# Reshaping a nanobody against a topoisomerase Toprim domain

The starting design is a 116-residue nanobody that lays its framework face and long CDR3 loop against the Toprim domain of DNA topoisomerase 1 from Streptomyces coelicolor. All structures and binding effects here are computed, with nothing measured experimentally.

Target sequence: RRLVIVESPAKAKTIKGYLGPGYVVEASVGHIRDLPSGAAEVPEKYTGEVRRLGVDVEHDFQPIYVVNADKKSQVKKLKDLLKESDELFLATDEDREGEAIAWHLQEVLKPKIPVKRMVFHEIT

Starting nanobody: QLQLVESGGGLVQAGGSLRLSCTASGSTAIMGWFRQGPGKEREFVAVINYGGDLIYYVDSVKGRFTISRDNAKNTLYLQMNSLKSEDTAVYYCAAVVGRGGRGPYWGKGTRVTVSS

Computed backbone of the complex, before any changes:
Amino acid sequence: RRLVIVESPAKAKTIKGYLGPGYVVEASVGHIRDLPSGAAEVPEKYTGEVRRLGVDVEHDFQPIYVVNADKKSQVKKLKDLLKESDELFLATDEDREGEAIAWHLQEVLKPKIPVKRMVFHEIT
Amino acid sequence: QLQLVESGGGLVQAGGSLRLSCTASGSTAIMGWFRQGPGKEREFVAVINYGGDLIYYVDSVKGRFTISRDNAKNTLYLQMNSLKSEDTAVYYCAAVVGRGGRGPYWGKGTRVTVSS
Repeated sequence: RRLVIVESPAKAKTIKGYLGPGYVVEASVGHIRDLPSGAAEVPEKYTGEVRRLGVDVEHDFQPIYVVNADKKSQVKKLKDLLKESDELFLATDEDREGEAIAWHLQEVLKPKIPVKRMVFHEIT
Repeated sequence: QLQLVESGGGLVQAGGSLRLSCTASGSTAIMGWFRQGPGKEREFVAVINYGGDLIYYVDSVKGRFTISRDNAKNTLYLQMNSLKSEDTAVYYCAAVVGRGGRGPYWGKGTRVTVSS
């Protein structure tokens, strides 16, 4: 089966109407990761200044992005759908924010199946 | 894509001072300076968060270098005083964007040469 992830529930509804059986369309509901608000959100493997700062200066300035608390259940839902899928399509908007969402989704979901970008031009 | 442009590098005598700047094409959450000396790996120099209340330096520059930022201008600074020959390097600006973005982003670097 083919999983399609879009930015919003409204866009998911529209795209479900375009696609036939064999597609599952689900929303990420906007951005799913951010820098941590404080040390409590930082994974325990990070110590010292990294926990307060949210970036790892010892490892090429890598940011410690964490899944937003209000997005954890949606991330779990997406991971469960991905396990039943043969292909993943990322149908976020083509702008800078949409590309960032697509990137964060791939980093969080870590898909082992083919991943492609999908572009929809809304025609009403 | 966020763009970072460094400036202010040059030739300076040991004991002298130099001020580096890095202008970002948009707002950033966390910014820092790294450097790569001849035949060496790139190393961390200094980092600053958006509010300026979290600042860290590598030990070799503490007391000599000061990192700061002007958020209205999207500009990062490094004031380098009491320069030593071992400070000779290409200095790189780095930045991370929070929600709605990613990172790290890197500038092209600006060369600092400290002569004896």

Numbering runs sequentially along each chain, without an antibody scheme. Mutations are always in the binder.

Binder I30, F34, V47, A94, V96, P104 and W106 surround target F61, while binder R42 forms a salt bridge with target D60. The CDR3 backbone hydrogen-bonds to target D34, Y65 and H104. Each candidate is compared with its parent, the best design so far.

## G100P

Does proline suit this glycine-rich loop? G100P ranks slightly lower. The ring rests against target H31, E97 and A100, which glycine only grazes, but binder V97 loses its backbone hydrogen bond to target Y65. Stiffening this parent's loop may cost more than the added contact returns.

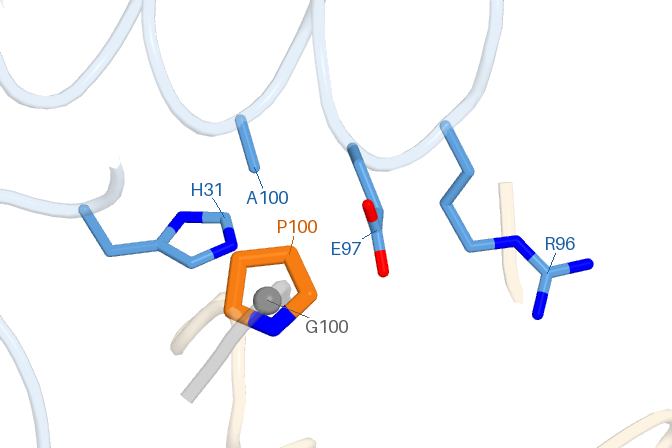
G100P beside target H31, R96, E97 and A100, with the old residue gray, the new one orange and the target blue. Only one of the repeated predictions is pictured each time, with dashes for its possible hydrogen bonds; only those that persist from model to model count as bonds in the text.

## L54V, V96L, G98P and R99G

What if L54V joins V96L, G98P and R99G? The modelled interaction gets weaker. Positions 54 and 96 keep their partners, but glycine 99 gives up arginine's packing against target H31 and D34, and binder I30 leaves target L35 and L53. No single mutation can be blamed.

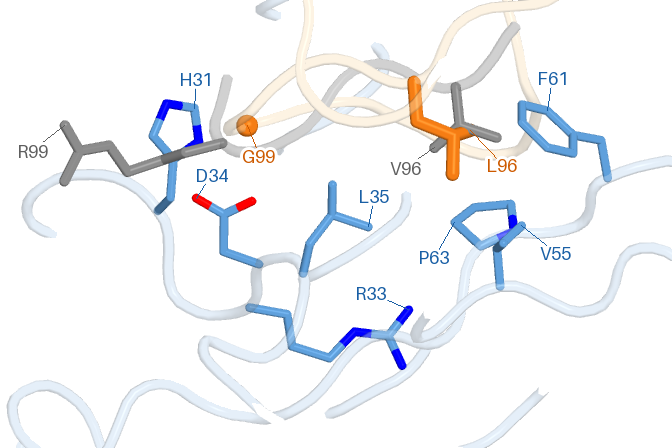
V96L and R99G with target H31, D34, L35, V55, F61 and P63.

## I30V, V96I, G101S and R102I

How do I30V, V96I, G101S and R102I fare together? The ranking holds about level. The shorter valine loses target L35 and L53, while serine adds a backbone hydrogen bond to target Y65 and isoleucine 102 reaches target A100. Other loop bonds to that tyrosine disappear, so gains and losses may cancel.

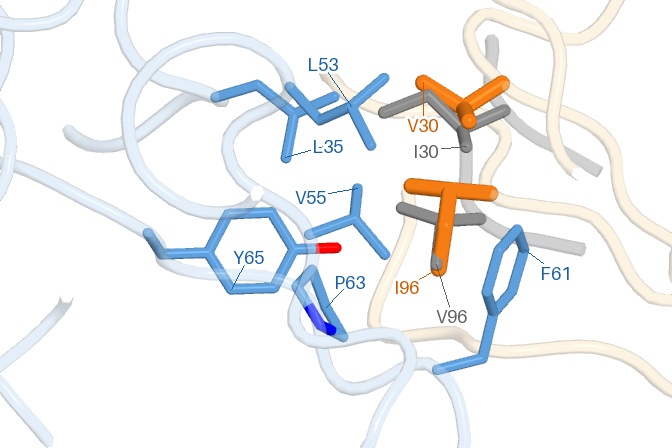
V96I and I30V among target L35, L53, V55, F61 and P63.

## R102I

And R102I alone? Predicted binding is essentially unchanged. Isoleucine keeps the contact with target W103 and adds target A100, both reasonable partners for a nonpolar side chain, but the position's backbone bond to target Y65 goes.

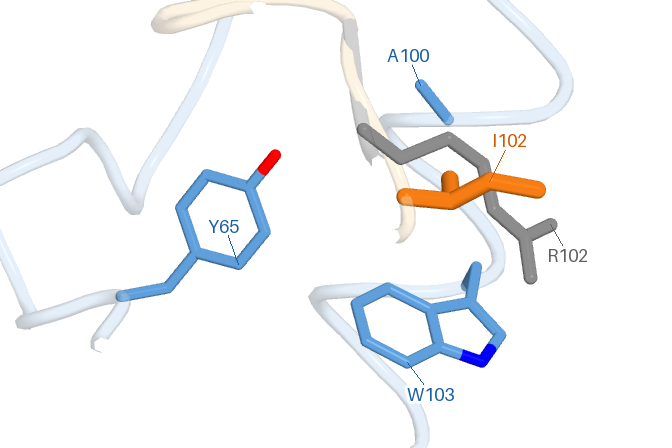
R102I near target Y65, A100 and W103.

## M31L, V47Q, Y56K and G101N

What comes of combining M31L, V47Q, Y56K and G101N? This candidate ranks far lower. It cannot be placed reliably on the target, so its contacts are unknown. In the parent, V47 touches target L53, V57 and F61, and binder Y56 lies against target E49 and L53. Polar replacements plausibly disrupt this largely hydrophobic patch, though neither is tested alone.

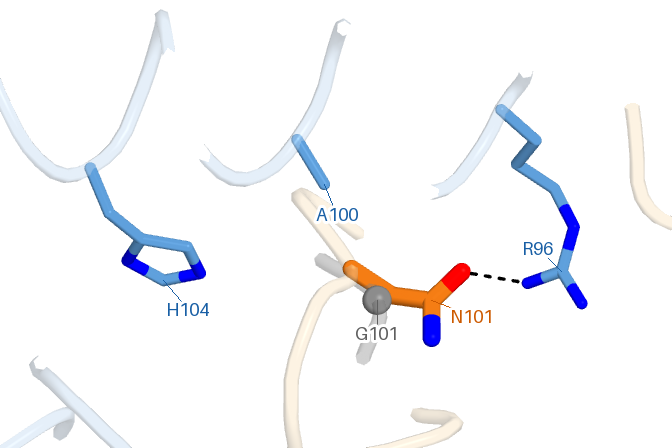
G101N with target R96, A100 and H104.

## G52W

What happens when G52W swaps the smallest residue for the largest? The modelled interaction gets stronger, and this candidate becomes the parent. Glycine has no lasting contact, whereas tryptophan spreads across target P36, S37, G38, A39, V42, L53 and G54, hydrogen-bonding to the backbone of the first two. A broad ring with a hydrogen-bond donor seems well suited to a surface where small residues leave the backbone accessible.

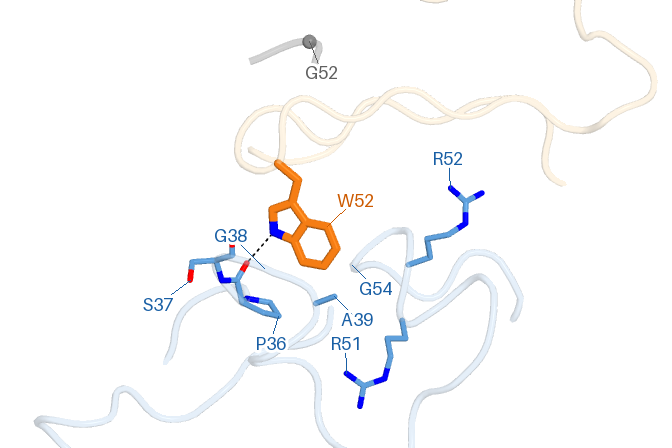
G52W beside target P36, S37, G38, A39 and G54, with the old binder laid onto the new pose.

## L54I

Does moving a side-chain branch with L54I matter? The rank hardly moves. Leucine sits against target L53, while isoleucine only brushes target R52 and L53, suggesting that close packing here is dispensable.

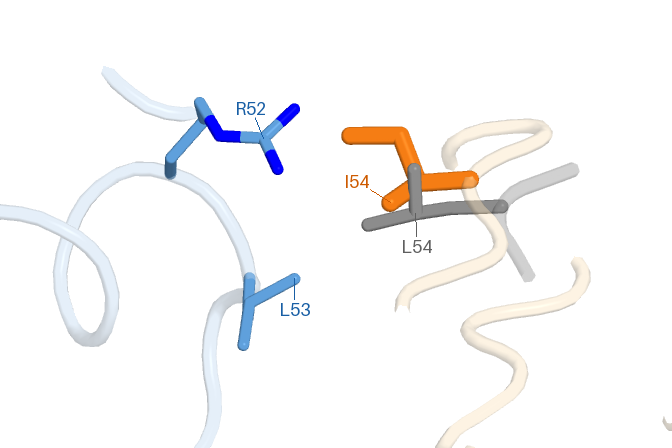
L54I next to target R52 and L53.

## I30V, W52G, L54I and R102I

What does W52G do alongside I30V, L54I and R102I? The candidate is expected to bind about as well as its parent. The tryptophan's contacts vanish, but valine 30 meets target L53, isoleucine 102 gains target A100, and binder I54 and Y56 engage target R52. These gains may compensate, although the contacts do not fully explain the tie.

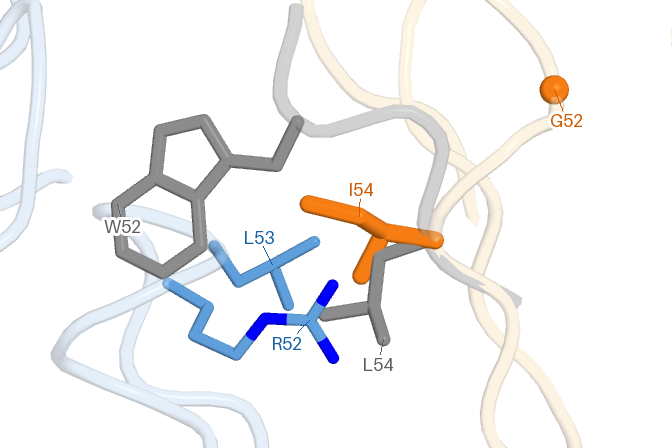
W52G and L54I with target R52 and L53, the old binder overlaid on the new pose.

## I30V, W52G, L54I and G98S

Suppose I30V, W52G and L54I come with G98S instead? This is expected to be a weaker binder than the parent. The tryptophan's contacts go again, and serine only skims target D34 and L35. Unlike the previous candidate, this one has serine at 98 and arginine at 102, and either could account for the difference.

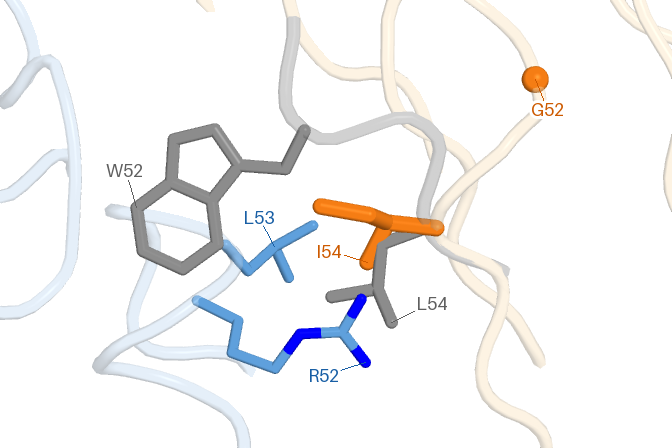
W52G and L54I near target R52 and L53, with the old binder superimposed on the new pose.

## I30V and R99G

What is the effect of trimming side chains with I30V and R99G? Modelled binding stays about the same. Valine loses target L35. Glycine sheds arginine's packing but keeps the backbone bond to target D34 and adds one to target H104, so position 99 may work mainly through its backbone.

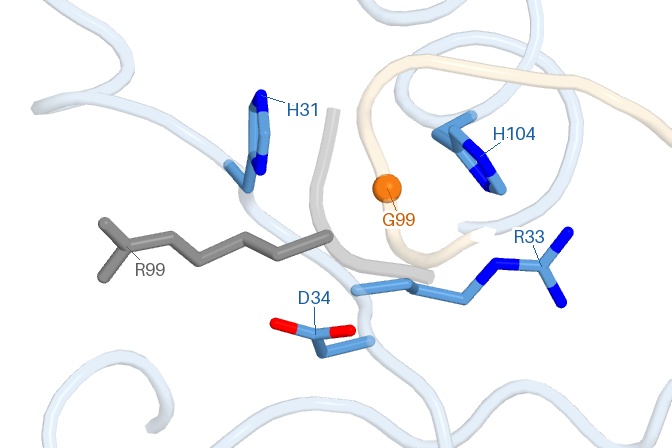
R99G with target H31, R33, D34 and H104.

## L54I and R102I

How do L54I and R102I behave as a pair? They leave the ranking much as it is. Isoleucine 54 again sits loosely, and isoleucine 102 again trades a backbone bond to target Y65 for contact with target A100.

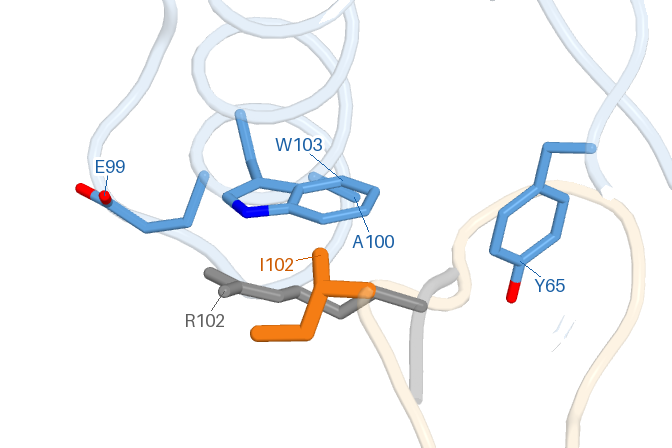
R102I beside target Y65, E99, A100 and W103.

## P104W

What does a larger ring bring in P104W? The modelled interaction gets much weaker. Proline nestles against target F61 and Q62; tryptophan instead touches target P63 and bonds to the backbone of target F61. Binder I30 also loses target L35 and F61. The added bulk, or the loss of proline's rigidity, probably unsettles the hydrophobic core.

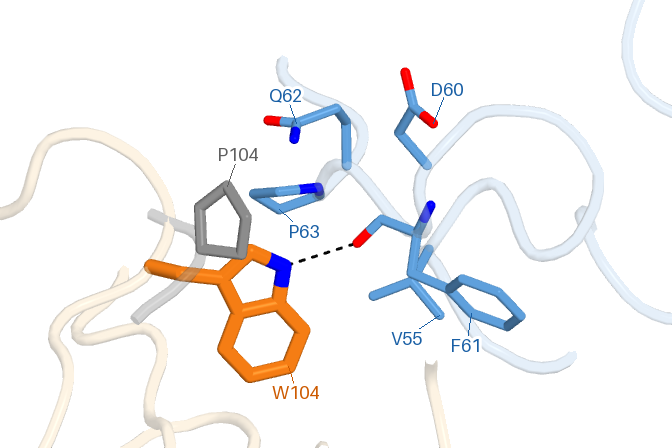
P104W among target V55, D60, F61, Q62 and P63.

## G100T

Does the small polar side chain of G100T change anything? The candidate ranks about level with its parent. Threonine makes only glancing contact with target H31, R96, E97 and A100. Glycine's backbone bond to target H31 is lost, but binder R99 forms one instead.

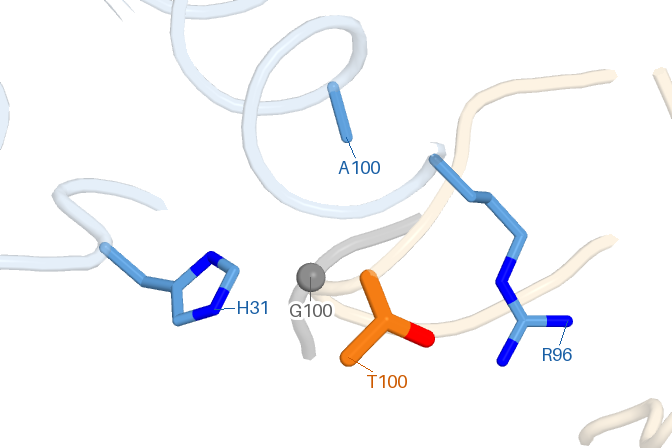
G100T near target H31, R96 and A100.

## V96L and G100P

What about pairing V96L with G100P? The pair ranks slightly higher and is carried forward. Leucine adds target V55 to valine's partners, and proline trades a backbone bond for packing against target H31, E97, A100 and I101. Fuller nonpolar contact may help. Both mutations appear in earlier, lower-ranked candidates, so their value seems to depend on the surrounding sequence.

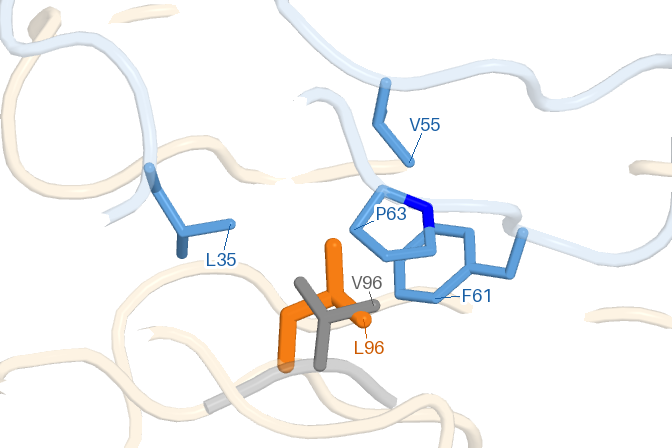
V96L with target L35, V55, F61 and P63.

## G98S and R102I

How does this parent respond to G98S and R102I? Predicted binding barely shifts. Serine, like glycine, only grazes target D34 and L35. Isoleucine keeps target A100 and gains target R96, while binder Q1 loses its contact with that arginine.

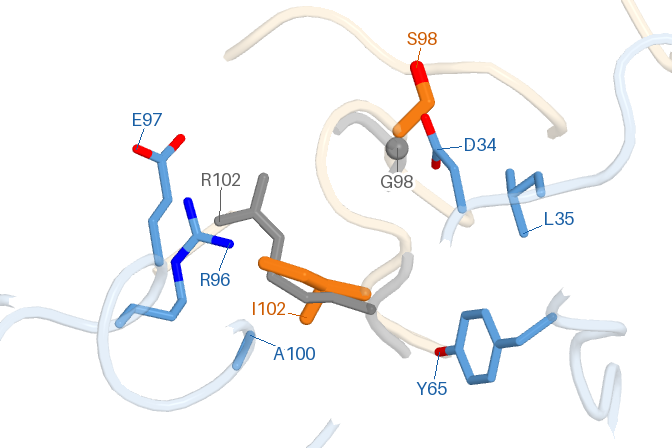
R102I and G98S with target D34, L35, Y65, R96 and A100.

## G98S, R99G, G101S and R102I

What if G98S and R102I are joined by R99G and G101S? The result is expected to be a slightly stronger binder and becomes the parent. Glycine 99 retains the backbone bond to target D34, position 101 switches a backbone bond from target D34 to Y65, and isoleucine spans target A100 and W103. Comparison with the previous candidate points to R99G, G101S or both as tipping the balance in this background.

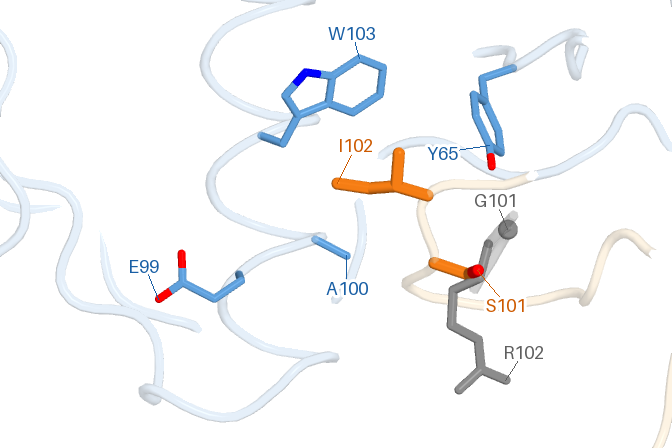
G101S and R102I beside target Y65, E99, A100 and W103, with the old binder laid onto the new pose.

## W52G and I102L

Where do W52G and I102L take the design? It ranks far lower. Leucine keeps isoleucine's partners, target A100 and W103, while glycine abandons the tryptophan's whole patch. That makes W52G the likelier cause, though the two are not separated here.

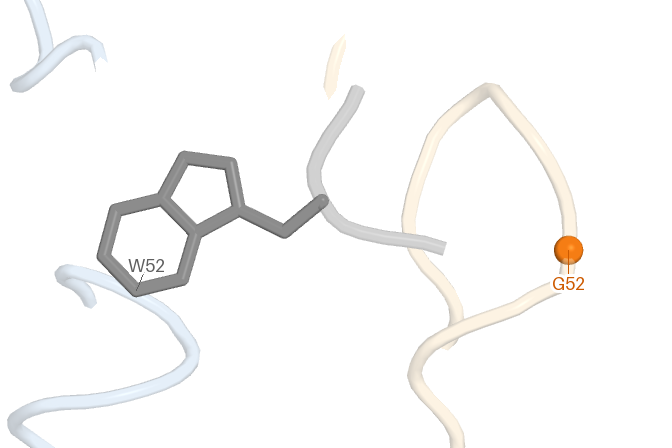
W52G with the old binder overlaid on the new pose and no target residue close enough to draw.

## I30K, W52Q, G99H and I102V

How does the interface take I30K, W52Q, G99H and I102V? A much weaker binder is expected. Glutamine finds no stable partner, lysine bonds to the backbone of target L53 but leaves target F61, and valine loses target W103. Histidine's added contacts with target H31 and D34 apparently cannot offset the lost hydrophobic packing.

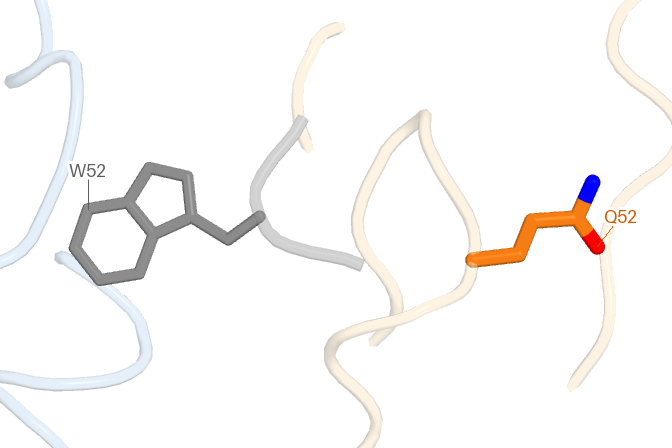
W52Q with the old binder superimposed on the new pose and no target residue within drawing range.

## What this target wants

The best design combines G52W, V96L, G98S, R99G, G100P, G101S and R102I. It ranks far higher than the start, and its interface is predicted with confidence.

Final nanobody: QLQLVESGGGLVQAGGSLRLSCTASGSTAIMGWFRQGPGKEREFVAVINYGWDLIYYVDSVKGRFTISRDNAKNTLYLQMNSLKSEDTAVYYCAALVSGPSIGPYWGKGTRVTVSS

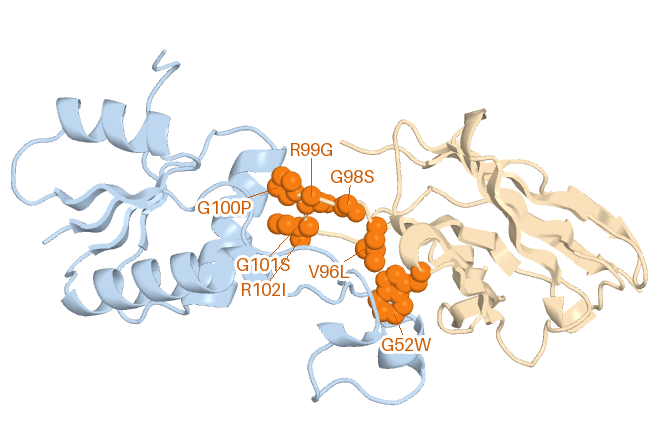
The final complex, with the target pale blue, the binder pale orange and side chains that differ from the start as orange spheres.

The predictions favor a hydrophobic core around target F61, built from binder I30, F34, V47, A94, L96, P104 and W106 and edged by the salt bridge from binder R42 to target D60. They also favor tryptophan at binder position 52, covering target P36 through A39. It is the only mutation that improves the ranking alone, and candidates that remove it rank lower, apart from one tie.

In CDR3, the favored combination has small residues at 99 and 101, whose backbones bond to target D34, Y65 and H104. It places proline 100 against target H31, E97 and I101, and a nonpolar residue at 102 against target A100 and W103. These gains are slight and appear only in combination.

Conservative swaps at binder positions 30 and 54 look tolerable. The predictions argue against tryptophan at 104 and, less certainly because the mutations come in groups, against glutamine at 47 or lysine at 30 and 56, where the binder meets the target's hydrophobic face.